Editing a minibinder against a SpoIIAA-like protein

The target is a SpoIIAA-like protein from Mariprofundus.

Target sequence: MSIELEFKSNGVIIWHSGVVTGEDLILANKDVYSYKYDEGLLFQLADLSDVEDFDVSSNDMATLAAMDKQFIKGIKQFGCTVAPTDVLFGASRQWSAQAQKDGFDSHVVRSMDEAIAWFKSKGITVTLENKLDE

Starting binder: SYKRPRNMKSPYSEEDFELLDVLFREMLANIDRVFEIADELKRRYGPSEEIDRAAMEIVEALIERQAAIMEILRERRERREAQ

Folding the sequences together gives this model.
Amino acid sequence: MSIELEFKSNGVIIWHSGVVTGEDLILANKDVYSYKYDEGLLFQLADLSDVEDFDVSSNDMATLAAMDKQFIKGIKQFGCTVAPTDVLFGASRQWSAQAQKDGFDSHVVRSMDEAIAWFKSKGITVTLENKLDE
Amino acid sequence: SYKRPRNMKSPYSEEDFELLDVLFREMLANIDRVFEIADELKRRYGPSEEIDRAAMEIVEALIERQAAIMEILRERRERREAQ
């Protein structure tokens, strides 16, 4: 799978790997907004560390933006993308600028530790799950 | 046993949820067709802000209708997680 979702009571961590297609992103986005977050969807954390390539058209991006606009309205949410390489970082900055909404404060960093610190600065606790906590 | 502020448990079966999933995907296919038509018109006649705007308005309307489906599908996930 190119996308794995790790749901929390207050948000979601979205793990990307390999070749990520526009369809992958759209279907993952459906699942993100169909999940019931007991504390509300306060954060989205996208990790791109294992991405090899994006196969995403401008029409796919427009669909994703329209989905986000529909489902984020009226709620303050925080988004952060972990993009370790210069190529991923640049692409993520372009994406973040396009996804800026009234309810969506977003940021791009190069490591997971930076992302967690950024969310903490916004008052959002993000816990990395491991299988032994189950 | 009071667990929710409202009585939102739907009558839908698992098979009904699967039909709603199919409907959601068919609406995505319609969104793709809207963009394909818009792209074809722009390929034939050149760039057009009016075509771009019309396509996005249609897509936004379709996504707005999908929101009702997604709200119902959220209950499916709640049922699965309660197990």

All structures and binding effects here come from computation, and none from measurement.

Problem: I58, in the binder's second helix, has no steady contact with the target. What does I58V do?

Solution: It is predicted to be harmless. V58 also makes no lasting contact, so the lost methyl group probably matters little. Elsewhere, binder E78 gains a salt bridge to target K36. The starting design remains the parent, the best so far.

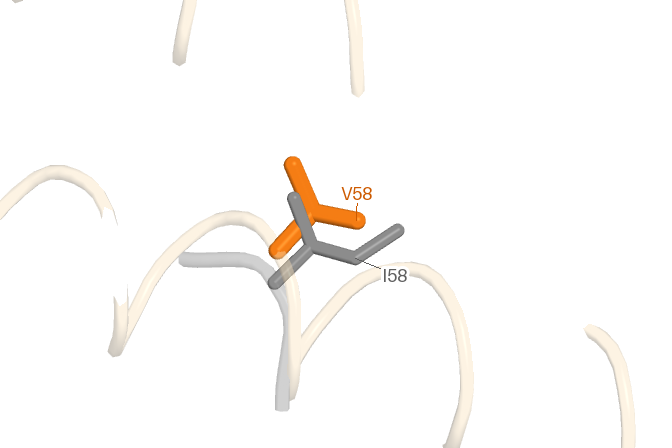
I58V, with the old side chain gray and the new one orange; target residues, blue in these close-ups, are too distant to appear. Each close-up shows one of several predicted models, with close polar atoms joined by dashes; the description keeps to bonds found in a majority of the models.

Problem: R77, in the second helix, forms a salt bridge with target D31 and rests against S34 and Y35. How does the charge reversal R77E fare?

Solution: It comes out level in the prediction and is not kept. E77 only grazes target S34, Y35 and K36, suggesting that the bridge contributes little.

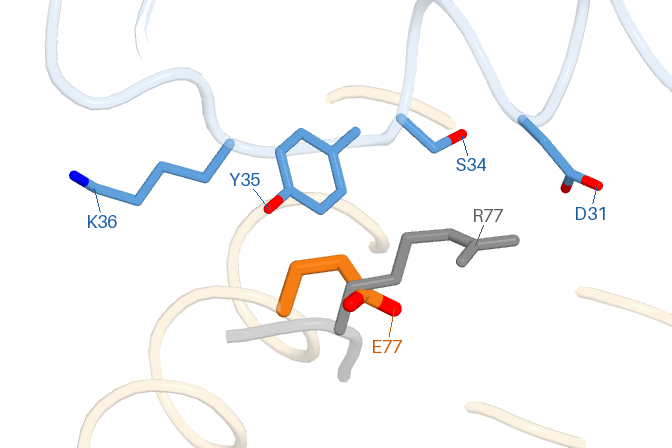
R77E beside target D31, S34, Y35 and K36.

Problem: Binder E78 lies against target K36. What happens when E78Q removes its charge?

Solution: The candidate scores below the parent and is dropped. Its position on the target is too uncertain to read contacts from, so lost attraction to the lysine is only a possible explanation.

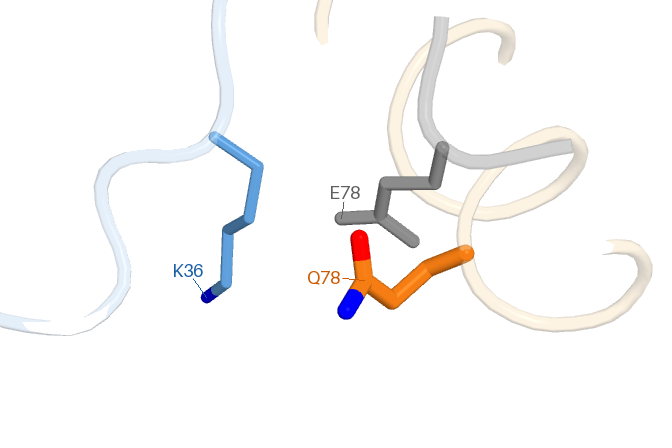
E78Q with target K36.

Problem: F17, in the first helix, makes no consistent target contact. What does F17M change?

Solution: The candidate comes out far ahead in the prediction and becomes the parent. M17 merely brushes target K30, but the pose shifts. Binder S1 now forms backbone hydrogen bonds with target S2, and binder Y2 meets target I3. Binder D39 loses its hydrogen bond to target N59, and binder M70 leaves target K30 and Y33. The flexible methionine may permit a fit that engages the binder's N-terminal loop; its own contact does not explain the gain.

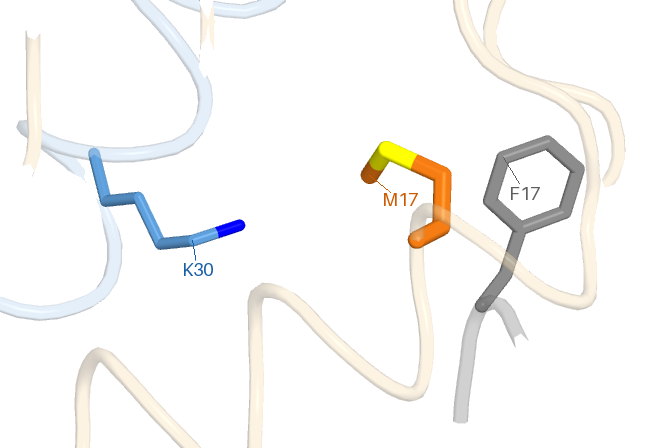
F17M near target K30.

Problem: F35, in the first helix, sits against target N59. What follows from F35K?

Solution: The edit is predicted to be harmful and is discarded. K35 still reaches N59 and binder P5 gains contact with target F7, but binder M56 leaves target A62. A flexible, charged chain probably covers this patch less well than a flat ring.

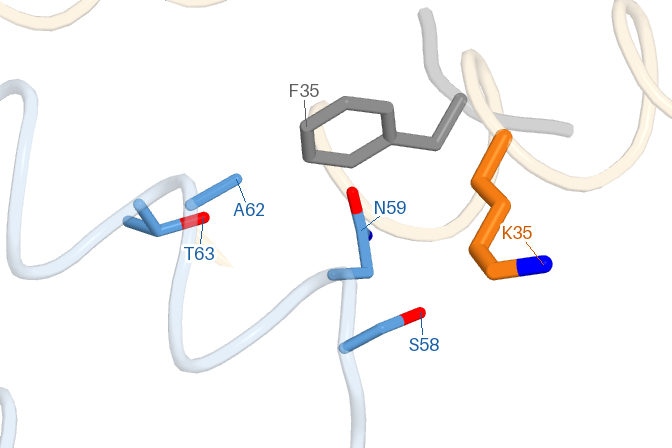
F35K among target S58, N59, A62 and T63.

Problem: P5, in the binder's N-terminal loop, lightly touches target L5 and F7. How does P5I compare?

Solution: The prediction is about even, and the parent stays. I5 settles against F7, but this nonpolar contact seems to add little.

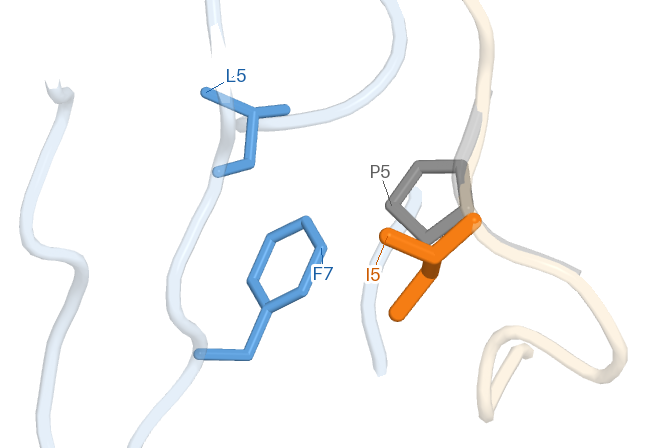
P5I with target L5 and F7.

Problem: D21, in the first helix, forms a salt bridge with target K30. What is the effect of D21W?

Solution: This candidate comes out behind in the prediction and is set aside. W21 only skims K30, and a new contact between binder K3 and target M1 does not compensate. The lysine likely suits an acidic partner better than a bulky neutral ring.

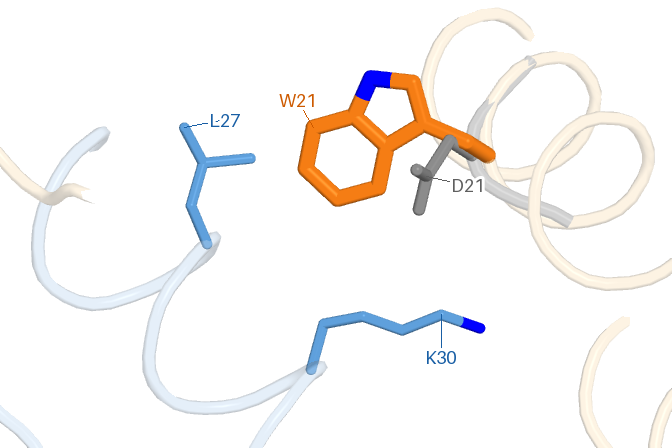
D21W beside target L27 and K30.

Problem: P11, in the binder's loop, has faint contact with target S34 and K36. What does P11L do?

Solution: It is predicted to be helpful, and the new parent carries both F17M and P11L. L11 lies against S34 and K36 and makes a backbone-to-backbone hydrogen bond with S34. Proline lacks a backbone NH, so replacing it plausibly allows this bond.

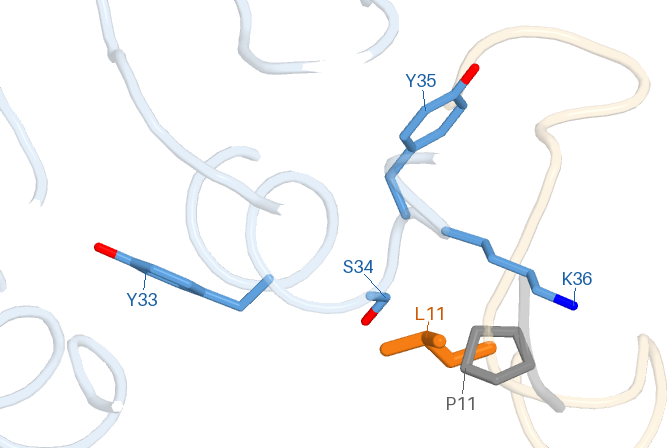
P11L alongside target Y33, S34, Y35 and K36.

Problem: Binder R4 contacts target D31 and forms a salt bridge with it, while sitting near the like charge of target K30. How does R4I fare?

Solution: It scores below the parent and is not kept. I4 hardly reaches D31. Binder S10 loses its hydrogen bond to target S34, and binder R25 its bridge to target E23, though binder F24 gains contact with target I26 and L27. Pairing with D31 probably outweighs any repulsion from K30.

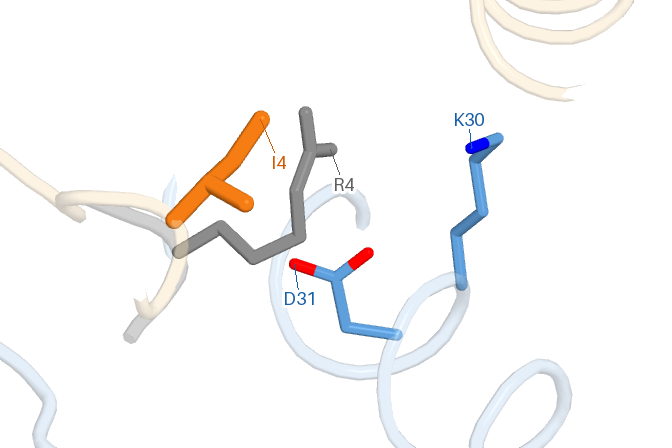
R4I near target K30 and D31.

Problem: E60, in the second helix, just brushes target A66. What comes of E60Q?

Solution: The edit is predicted to be harmless, leaving the parent in place. Q60 touches A66 just as lightly, so the charge seems dispensable. Binder E64 loses contact with target Q70 at no evident cost.

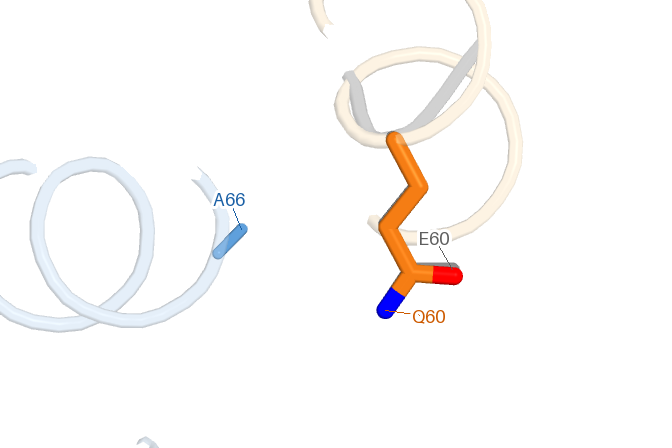
E60Q with target A66.

Problem: Binder K9 lies along target Y35 and K36, bonds backbone to backbone with K36, and forms a salt bridge with D38. What does K9R change?

Solution: The candidate ties with the parent in the prediction and is not adopted. R9 keeps the Y35 contact, backbone bond and bridge, trading packing against K36 for a hydrogen bond to its backbone. Either long, positive side chain appears to serve.

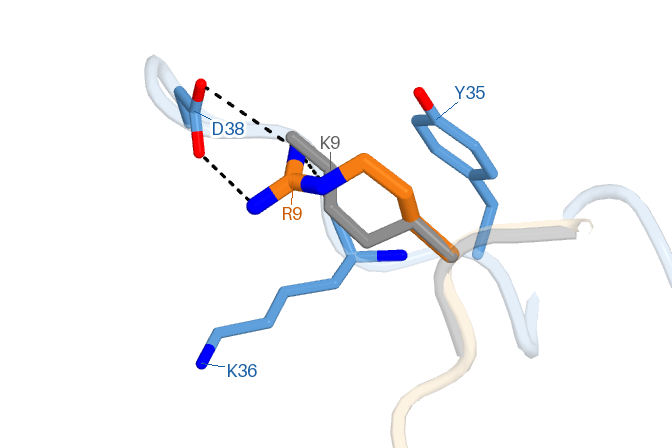
K9R beside target Y35, K36 and D38.

Problem: E64, in the second helix, rests on target Q70. How does E64N compare?

Solution: No real change is predicted, so the parent stands. The shorter N64 only grazes Q70, suggesting that this contact carries little weight.

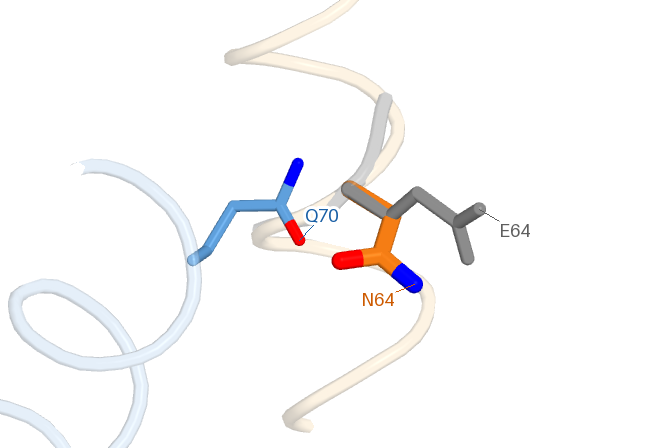
E64N with target Q70.

Problem: Binder L11 contacts target S34 and K36 and bonds to the S34 backbone. What happens with L11M?

Solution: It scores level with the parent, and leucine stays. M11 preserves these interactions, consistent with the backbone NH mattering more than the exact side-chain shape.

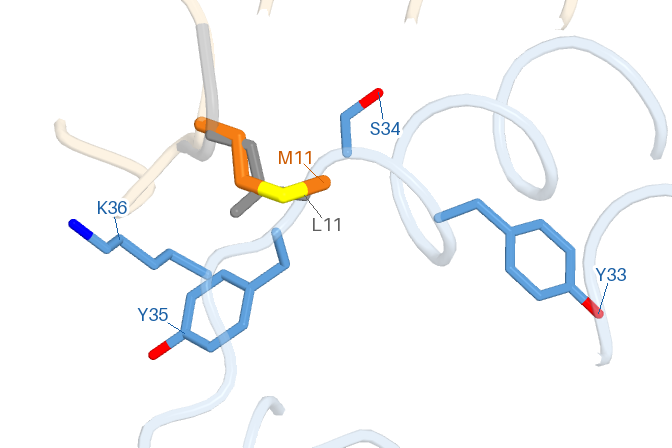
L11M alongside target Y33, S34, Y35 and K36.

Problem: Binder P5 still sits at the fringe of target L5 and F7. What does P5V do?

Solution: It is predicted to be harmless and is not carried forward. V5 has no steady target contact, and binder R4 loses its bridge to target D31. With isoleucine also neutral, position 5 seems tolerant, though the contacts do not explain why the lost bridge costs nothing here.

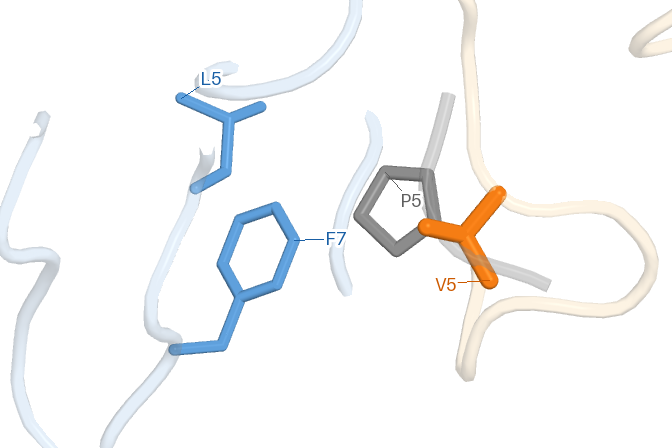
P5V near target L5 and F7.

Problem: Binder S10 forms a hydrogen bond to the backbone of target S34. What follows when S10A removes its hydroxyl?

Solution: The prediction hardly moves, and the parent is retained. A10 touches target S34, Y35 and K36 only lightly. Neighboring backbone bonds may be enough to hold the loop.

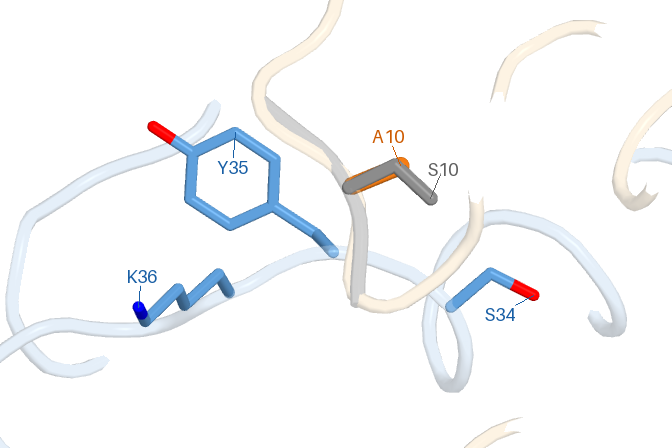
S10A beside target S34, Y35 and K36.

Problem: Binder R4 pairs with target D31, close to K30. What is the effect of R4M?

Solution: The candidate comes out behind in the prediction and is dropped. M4 lies against D31 but cannot form a salt bridge. Together with R4I, this suggests that nonpolar contact cannot replace arginine's charged, polar tip.

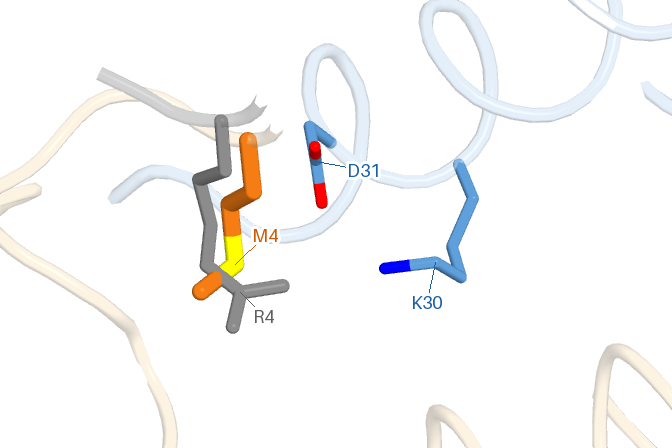
R4M near target K30 and D31.

Problem: Binder Y2 nestles against target I3, L5, D24, L27, A28 and D31. It hydrogen-bonds to D31 and, through its backbone, to target S2 and D24. How does Y2R fare?

Solution: It is predicted to be harmful and is discarded. R2 finds no steady contact, and binder S1 loses its bonds to target S2, while binder I31 gains contact with target T63. The largely nonpolar site probably suits a ring better than a charge.

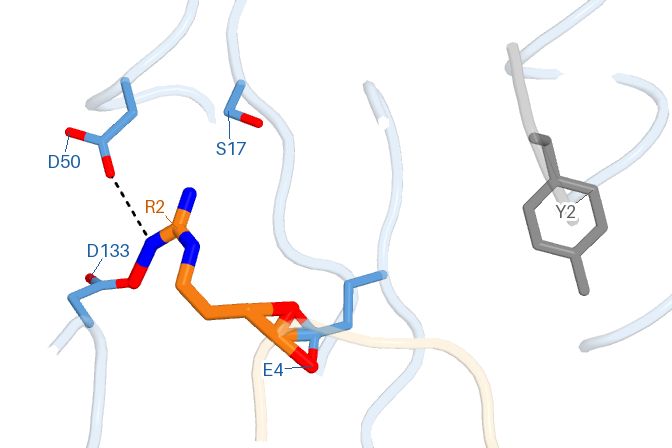
Y2R, with the old binder laid onto the new pose and target E4, S17, D50 and D133 drawn.

Problem: Y2M puts an uncharged, flexible chain in the same site, between target I3, L5 and the helix bearing D31. What results?

Solution: The candidate scores below the parent, so tyrosine stays. M2 only brushes target M1 and L5, and binder R4 and M8 no longer rest against target D31. Both substitutions suggest that tyrosine's ring and hydroxyl anchor the loop.

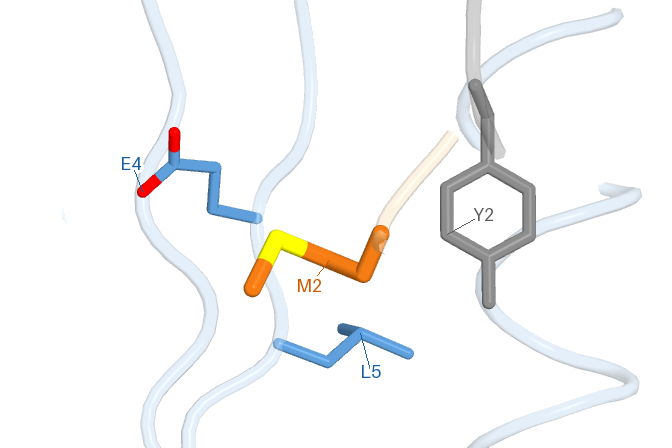
Y2M, with the old binder laid onto the new pose and target E4 and L5 drawn.

Problem: Binder F35 still meets target N59. What does F35K do now that the parent carries P11L?

Solution: It again comes out behind in the prediction and is not kept. K35 maintains the N59 contact, while binder P5 gains target F7 and binder F24 gains target I26 and L27. These contacts do not explain the decline, but both results suggest a preference for the ring.

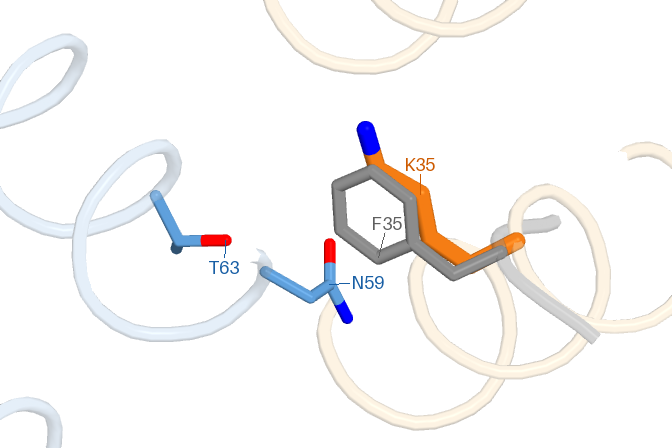
F35K beside target N59 and T63.

The best design carries F17M and P11L. It is predicted to be far better than the start, with a confidently modelled interface.

Final binder: SYKRPRNMKSLYSEEDMELLDVLFREMLANIDRVFEIADELKRRYGPSEEIDRAAMEIVEALIERQAAIMEILRERRERREAQ

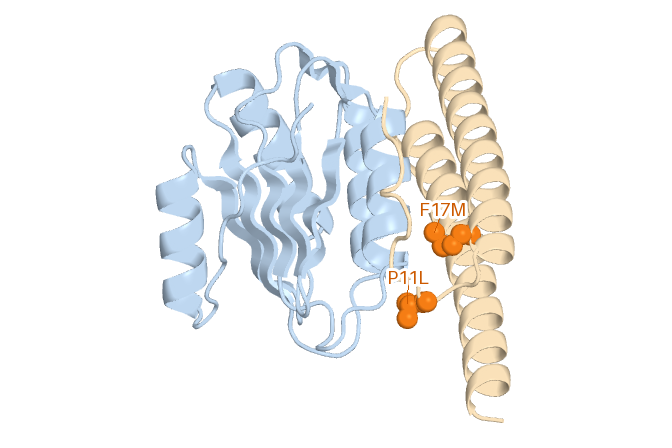
The final complex, target pale blue and binder pale orange, with side chains that differ from the start as orange spheres.

The predictions favor a binder whose N-terminal loop grips the target alongside its helices. In that loop they favor tyrosine at 2 for the site around target I3, L5 and L27, arginine at 4 facing target D31, and lysine or arginine at 9 facing target D38. At 11, leucine or methionine supplies a backbone NH for target S34.

In the first helix they favor methionine over phenylalanine at 17, an acid at 21 for target K30, and phenylalanine over lysine at 35 by target N59. Binder F24, L28, I63, A67 and M70 add nonpolar contact around target I26, L27, M67 and F71, though no edit tests them. Binder positions 5, 10, 60 and 64 tolerate the changes tried, as do 58 and 77 in the starting design.

The predictions disfavor replacing the binder's Y2 with arginine or methionine, nonpolar residues at 4, proline at 11, tryptophan at 21, lysine at 35 and, less certainly and only in the starting design, glutamine at 78.